# Side-chain chemistry of a minibinder against a *Metamycoplasma auris* restriction enzyme

A binder that covers a partly hydrophobic, partly charged surface must bury the nonpolar groups without stranding the charges. This was the problem posed by a largely helical site on a type II restriction enzyme from *Metamycoplasma auris*. All structures and shifts in binding described here came from computation, and none was checked by experiment.

Target sequence: MKMSSLIDYVLGIEVGLDSNSRKNRNGKKMEQLVEKYLVDSNFKKEVDFFTQMTTKKLIDIFKIDILNELPIKKFDFVIKYKKQIYAVECNYYKSGGSKVSEIVRSYKNLLDDLRKINNFHFLWITDGFGWIKEKNHLKDALLSIDNIFNLDDLEKKGILNILESIK

Starting 63-residue binder: MKKKKKKKKKSRKERLEKLRKYIRMMEEIYEYAKERGEIVEDFEEALESVREEFDKYLEEEKR

The binder's first helix supplied most contacts, assisted by its second. Each variant was made from, and compared with, the best design so far.

## p.Lys18Arg and p.Ala33Ser

This variant was predicted to bind about as strongly as the starting design, which was retained. Arginine kept the lysine's salt bridge to target Asp146, while its backbone hydrogen bonding shifted from target Leu143 to Leu142 and Ile145. Binder position 33 remained marginal.

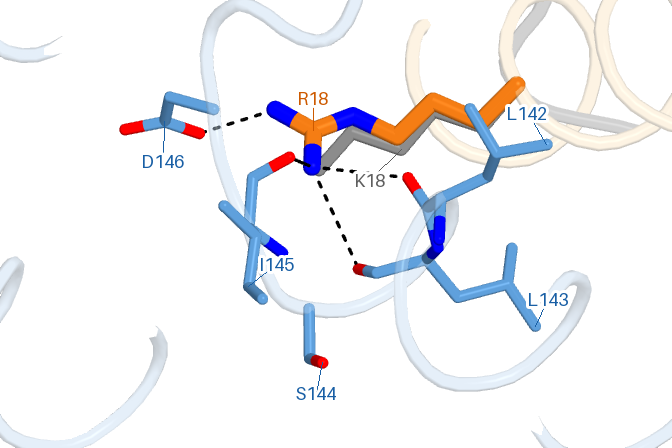
The p.Lys18Arg change beside target Leu142, Leu143, Ile145 and Asp146, with the old side chain gray, the new one orange and the target's residues blue. The close-ups each come from a single predicted structure, whose polar contacts are dashed; the text follows the consensus of the predictions, so the two can differ.

## p.Lys18Arg and p.Tyr32Arg

Predicted binding improved, and both changes were carried forward. The binder's Tyr32 had lain against target Ser4, Ile7, Asp8 and Phe129. Arginine stayed on Phe129 and formed salt bridges with target Asp127 and Asp152. Since p.Lys18Arg had made little difference in its earlier pairing, this charge matching was the likelier cause, though it was not tested alone.

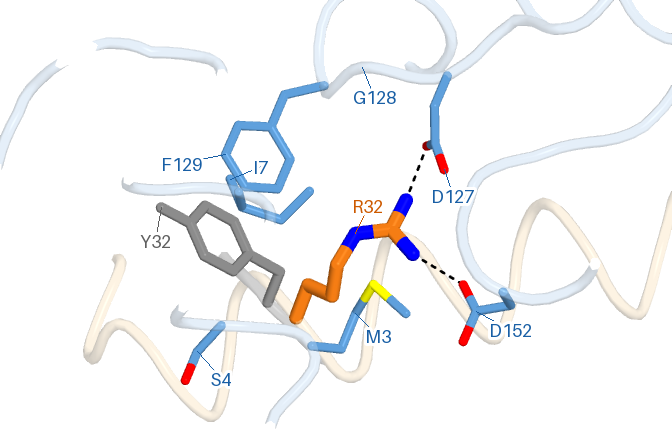
The p.Tyr32Arg change with target Asp127, Phe129 and Asp152.

## p.Met26Phe and p.Glu53Val

Computed binding fell sharply with this pair. Phenylalanine kept the methionine's contact with target Lys135 and added Ile132, while valine gave up the salt bridge to target Lys139. A rigid ring may have fitted poorly, but the two effects could not be separated.

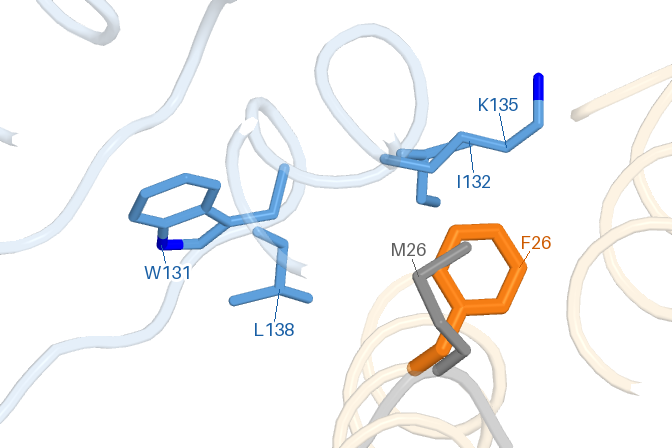
The p.Met26Phe change near target Ile132 and Lys135.

## p.Phe43Asp

With p.Phe43Asp in place, modelled binding was about the same, and the change was not kept. Aspartate still met target Ile132 and also reached Phe129, which the binder's Arg32 and Arg36 ceased to touch. An aromatic ring seemed dispensable in this design.

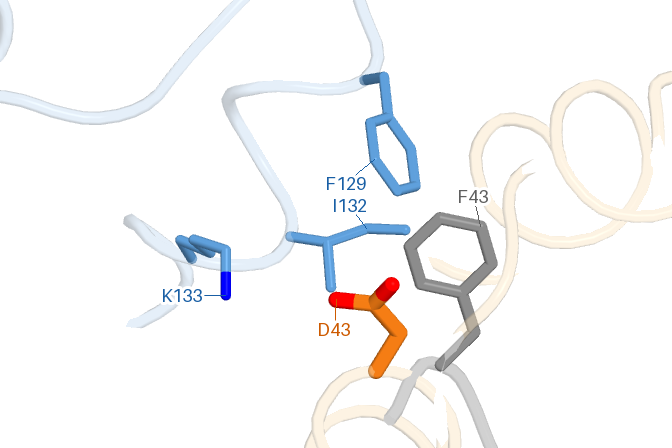
The p.Phe43Asp change beside target Phe129 and Ile132.

## p.Phe43His and p.Glu53Asp

This variant was expected to bind as strongly as the best design so far and did not replace it. Histidine preserved the contact with target Ile132. The shorter aspartate lost the salt bridge to target Lys139, suggesting that this bridge alone did not explain the drop with p.Met26Phe and p.Glu53Val.

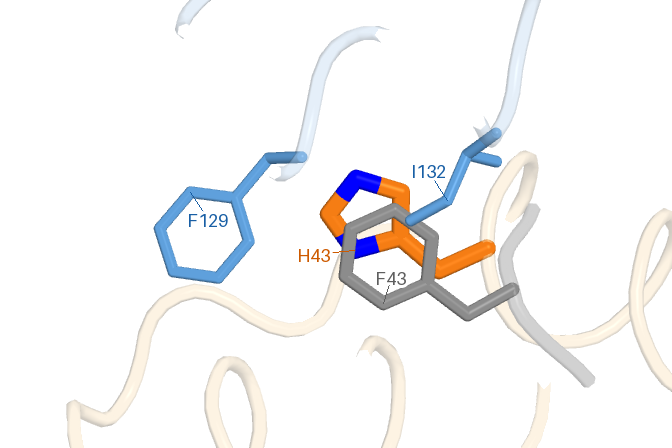
The p.Phe43His change beside target Phe129 and Ile132.

## p.Tyr22Trp

Predicted binding was improved, and this variant became the best design so far. Like tyrosine, tryptophan hydrogen-bonded to the backbone of target Lys135 and lay against Lys135, Leu138, Lys139 and Leu142. The binder's Met25 and Met26 now also reached target Leu138. The larger ring probably filled this surface of leucines and lysine methylenes more completely.

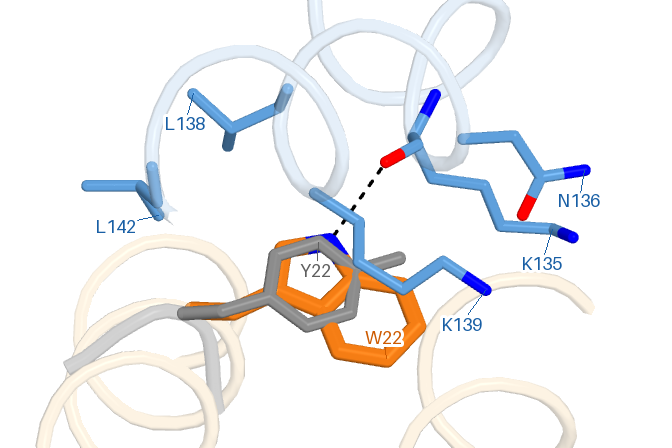
The p.Tyr22Trp change among target Lys135, Leu138, Lys139 and Leu142.

## p.Glu28Tyr

Computed binding stayed level, and glutamate was retained. Tyrosine removed a like-charge approach to target Asp152 but forfeited a hydrogen bond to target Asn150. The binder's Lys21 gained a salt bridge to target Asp153 as Arg32 lost its bridge to target Asp152, so gains and losses may have cancelled.

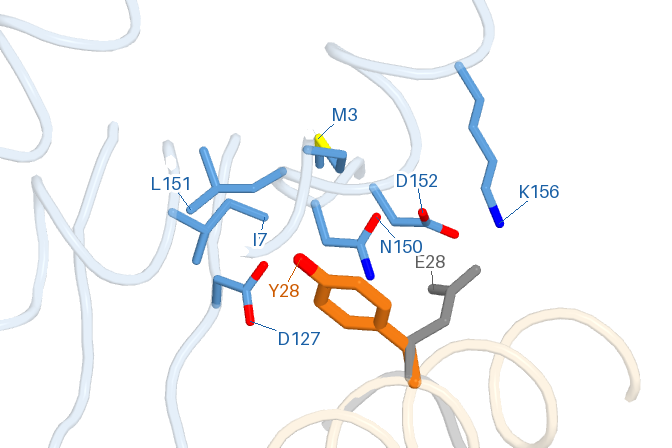
The p.Glu28Tyr change near target Asn150 and Asp152.

## p.Lys10Met and p.Met26Lys

With these changes, predicted binding was far weaker. Binder position 10 lost its contact with target Leu143. Lysine at 26 left target Lys135 and Leu138 and paired with Asp127, in a shifted pose that broke the bridge from binder Arg18 to target Asp146. A charge plausibly suited the methionine's nonpolar surroundings poorly, although either change could have contributed.

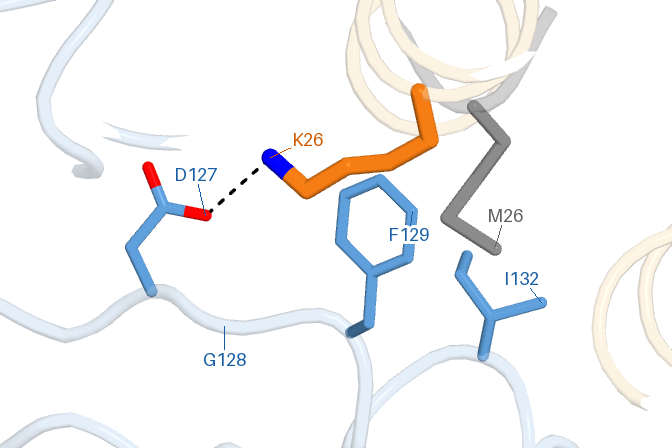
The p.Met26Lys change near target Asp127, Phe129 and Ile132, with the old binder laid onto the new pose.

## p.Arg36Tyr and p.Asp42Asn

This variant was modelled as binding more weakly than the best design so far. Tyrosine exchanged the arginine's contacts with target Ile13 and Phe129 for Asp8 and Leu11, hydrogen-bonding to Asp8, and binder Met26 lost target Leu138. Binder position 42 was peripheral before and after, which tentatively implicated the loss of arginine.

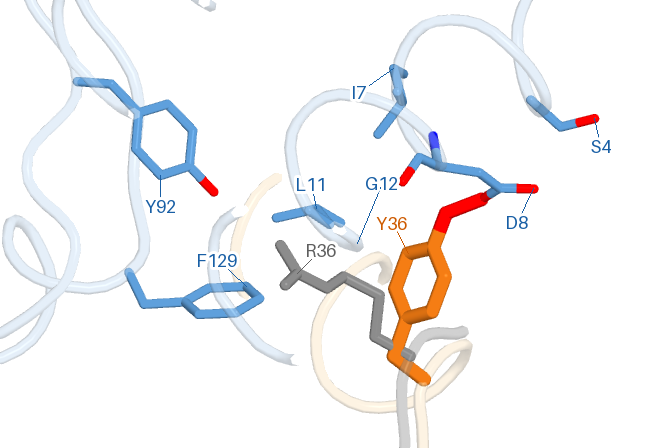
The p.Arg36Tyr change with target Asp8, Leu11 and Phe129.

## p.Ile29Trp and p.Asp42Glu

Predicted binding improved, and both changes were carried forward. Tryptophan kept the isoleucine's contacts with target Phe129, Trp131 and Ile132, extended to Leu138 and Asn150, and hydrogen-bonded to Asp127. Glutamate only grazed target Lys133. The indole, a broad nonpolar face with a hydrogen-bond donor, was the more plausible contributor, though it was not tested alone.

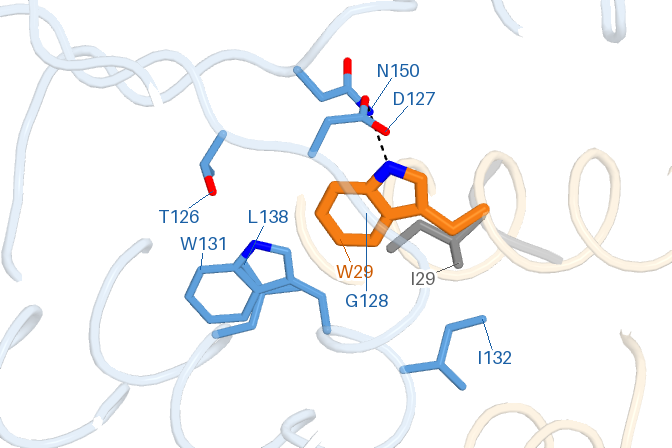
The p.Ile29Trp change among target Asp127, Trp131, Ile132, Leu138 and Asn150.

## p.Arg24Lys and p.Glu35Gln

Computed binding held steady, and neither change was adopted. Lysine maintained the salt bridge to target Asp153 without the arginine's close approach to target Lys157. Glutamine lost the hydrogen bond to target Ser4, with no evident net cost.

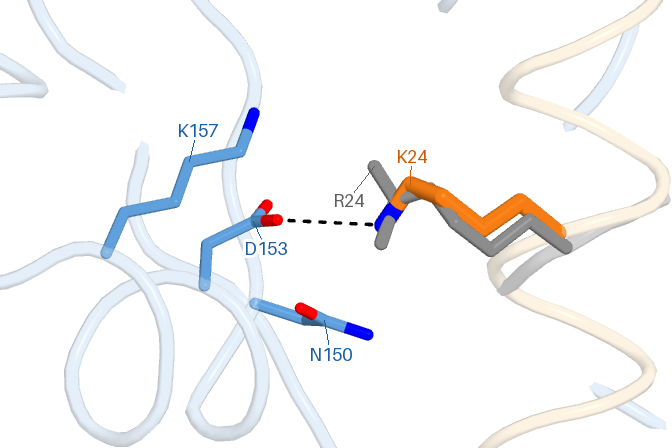
The p.Arg24Lys change near target Asp153 and Lys157.

## p.Arg36Val

With valine in place, predicted binding was far weaker. It touched target Phe129 but, unlike arginine, not Asp8. The binder's Met26 and Trp29 both lost target Ile132, and Met26 also lost Leu138. The long, basic side chain therefore seemed to help seat the helix, consistent with the earlier tyrosine variant.

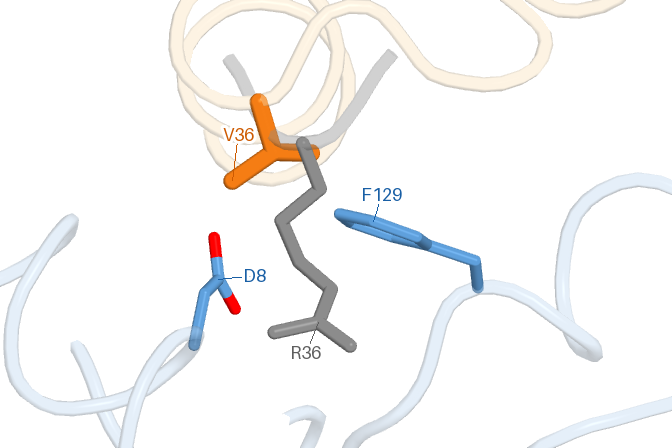
The p.Arg36Val change beside target Asp8 and Phe129.

## p.Glu35Ile and p.Glu42Asp

This variant was predicted to bind more weakly, although aspartate gained a salt bridge to target Lys133. Isoleucine lost the hydrogen bond to target Ser4, but so had glutamine in a variant that held level. The contacts thus left the decline unexplained.

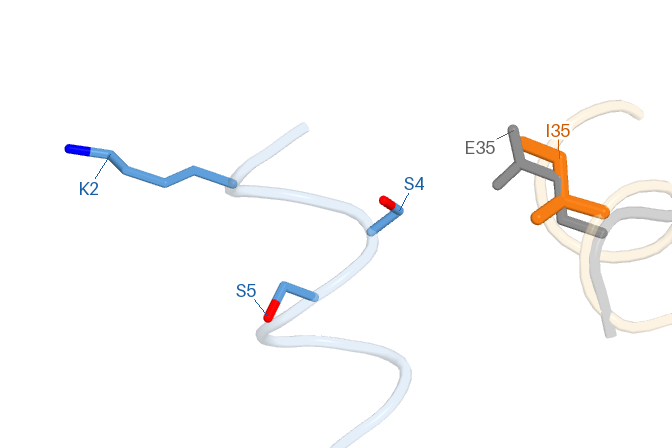
The p.Glu35Ile change near target Ser4 and Ser5.

## p.Glu35Ala and p.Phe43Leu

Modelled binding was impaired. Alanine lost the bond to target Ser4, and leucine kept target Ile132 but not Phe129 or Lys133. Since binder position 43 had earlier tolerated aspartate and histidine, a preference for polarity at 35 was one possible reading, though neither change was isolated.

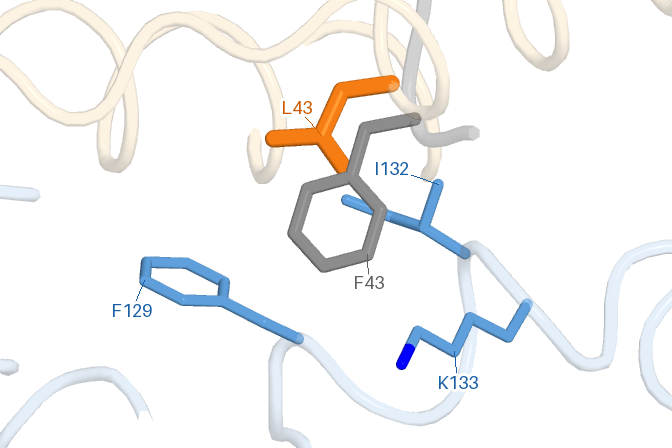
The p.Phe43Leu change beside target Phe129, Ile132 and Lys133.

## p.Lys7Ser and p.Arg32Ile

Computed binding dropped steeply, and the pose shifted. Serine lost the lysine's hydrogen bond to the backbone of target Ser144. Isoleucine retained target Ile7 but neither Phe129 nor the salt bridges to Asp127 and Asp152. Although the changes came together, the result again suggested that these aspartates favored a positive partner.

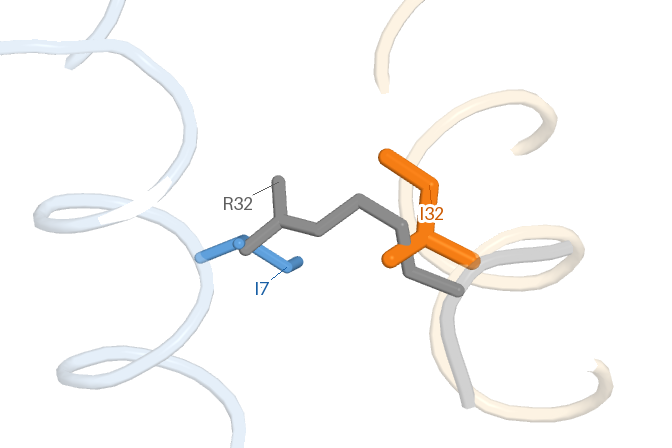
The p.Arg32Ile change near target Ile7, with the old binder laid onto the new pose.

## p.Glu38Val and p.Val50His

With this pair, expected binding was far weaker. Valine in the binder's loop lost the glutamate's contact with target Phe129, while histidine at 50 still met target Lys135. The pose shifted, separating binder Arg24 from target Asp153. Crowding by the bulkier histidine was possible, but the contacts identified no clear cause.

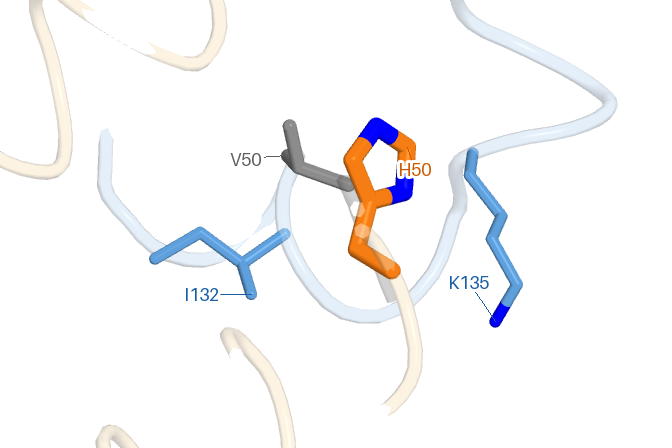
The p.Val50His change near target Ile132 and Lys135, with the old binder laid onto the new pose.

## p.Met25Gln and p.Glu42Phe

This variant was predicted to bind far more weakly, and no reliable bound arrangement emerged. The binder's Met25 had rested on target Leu142 and Asn150, whereas its Glu42 had been peripheral. A polar amide may have disrupted the nonpolar packing, but no new contacts could be assessed.

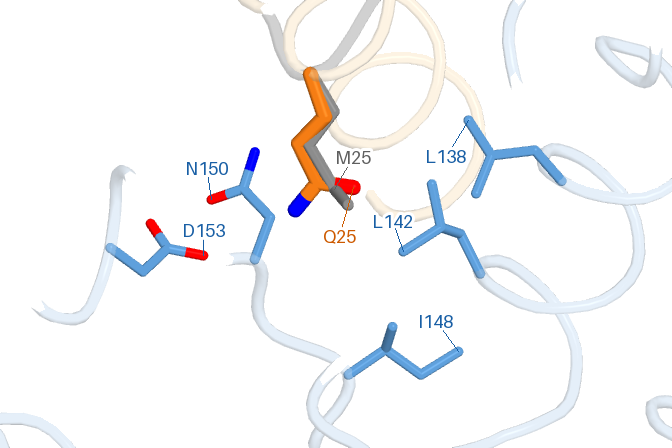
The p.Met25Gln change near target Leu138, Leu142 and Asn150, with the variant laid onto the earlier design's pose.

## The final design

The best design overall carried p.Lys18Arg, p.Tyr22Trp, p.Ile29Trp, p.Tyr32Arg and p.Asp42Glu. It was predicted to bind far more strongly than the starting design, with a confidently modelled interface.

Final sequence: MKKKKKKKKKSRKERLERLRKWIRMMEEWYERAKERGEIVEEFEEALESVREEFDKYLEEEKR

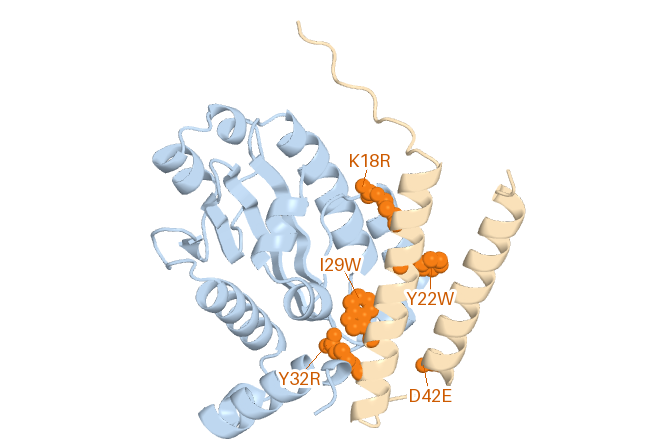
The whole final complex, with the target pale blue, the binder pale orange and the side chains that differ from the start as orange spheres.

## What the predictions favored

The predictions favored a nonpolar center on the binder's first helix. Tryptophan at 22 covered target Leu138 and Leu142, tryptophan at 29 met target Phe129, Trp131 and Ile132, and flexible methionines at 25 and 26 lay between them. Around this center, they favored arginine at 32 for target Asp127 and Asp152, arginine at 36 near target Asp8 and Phe129, and either arginine or lysine at 18 and 24 for target Asp146 and Asp153, respectively.

Binder positions 28, 43 and 53 tolerated some substitutions, and 35 appeared best kept polar. The predictions argued against short aliphatic residues at 32 or 36, lysine or phenylalanine at 26, glutamine at 25, and valine at 38 combined with histidine at 50. Among these warnings, only that against valine at 36 rested on a change tested alone.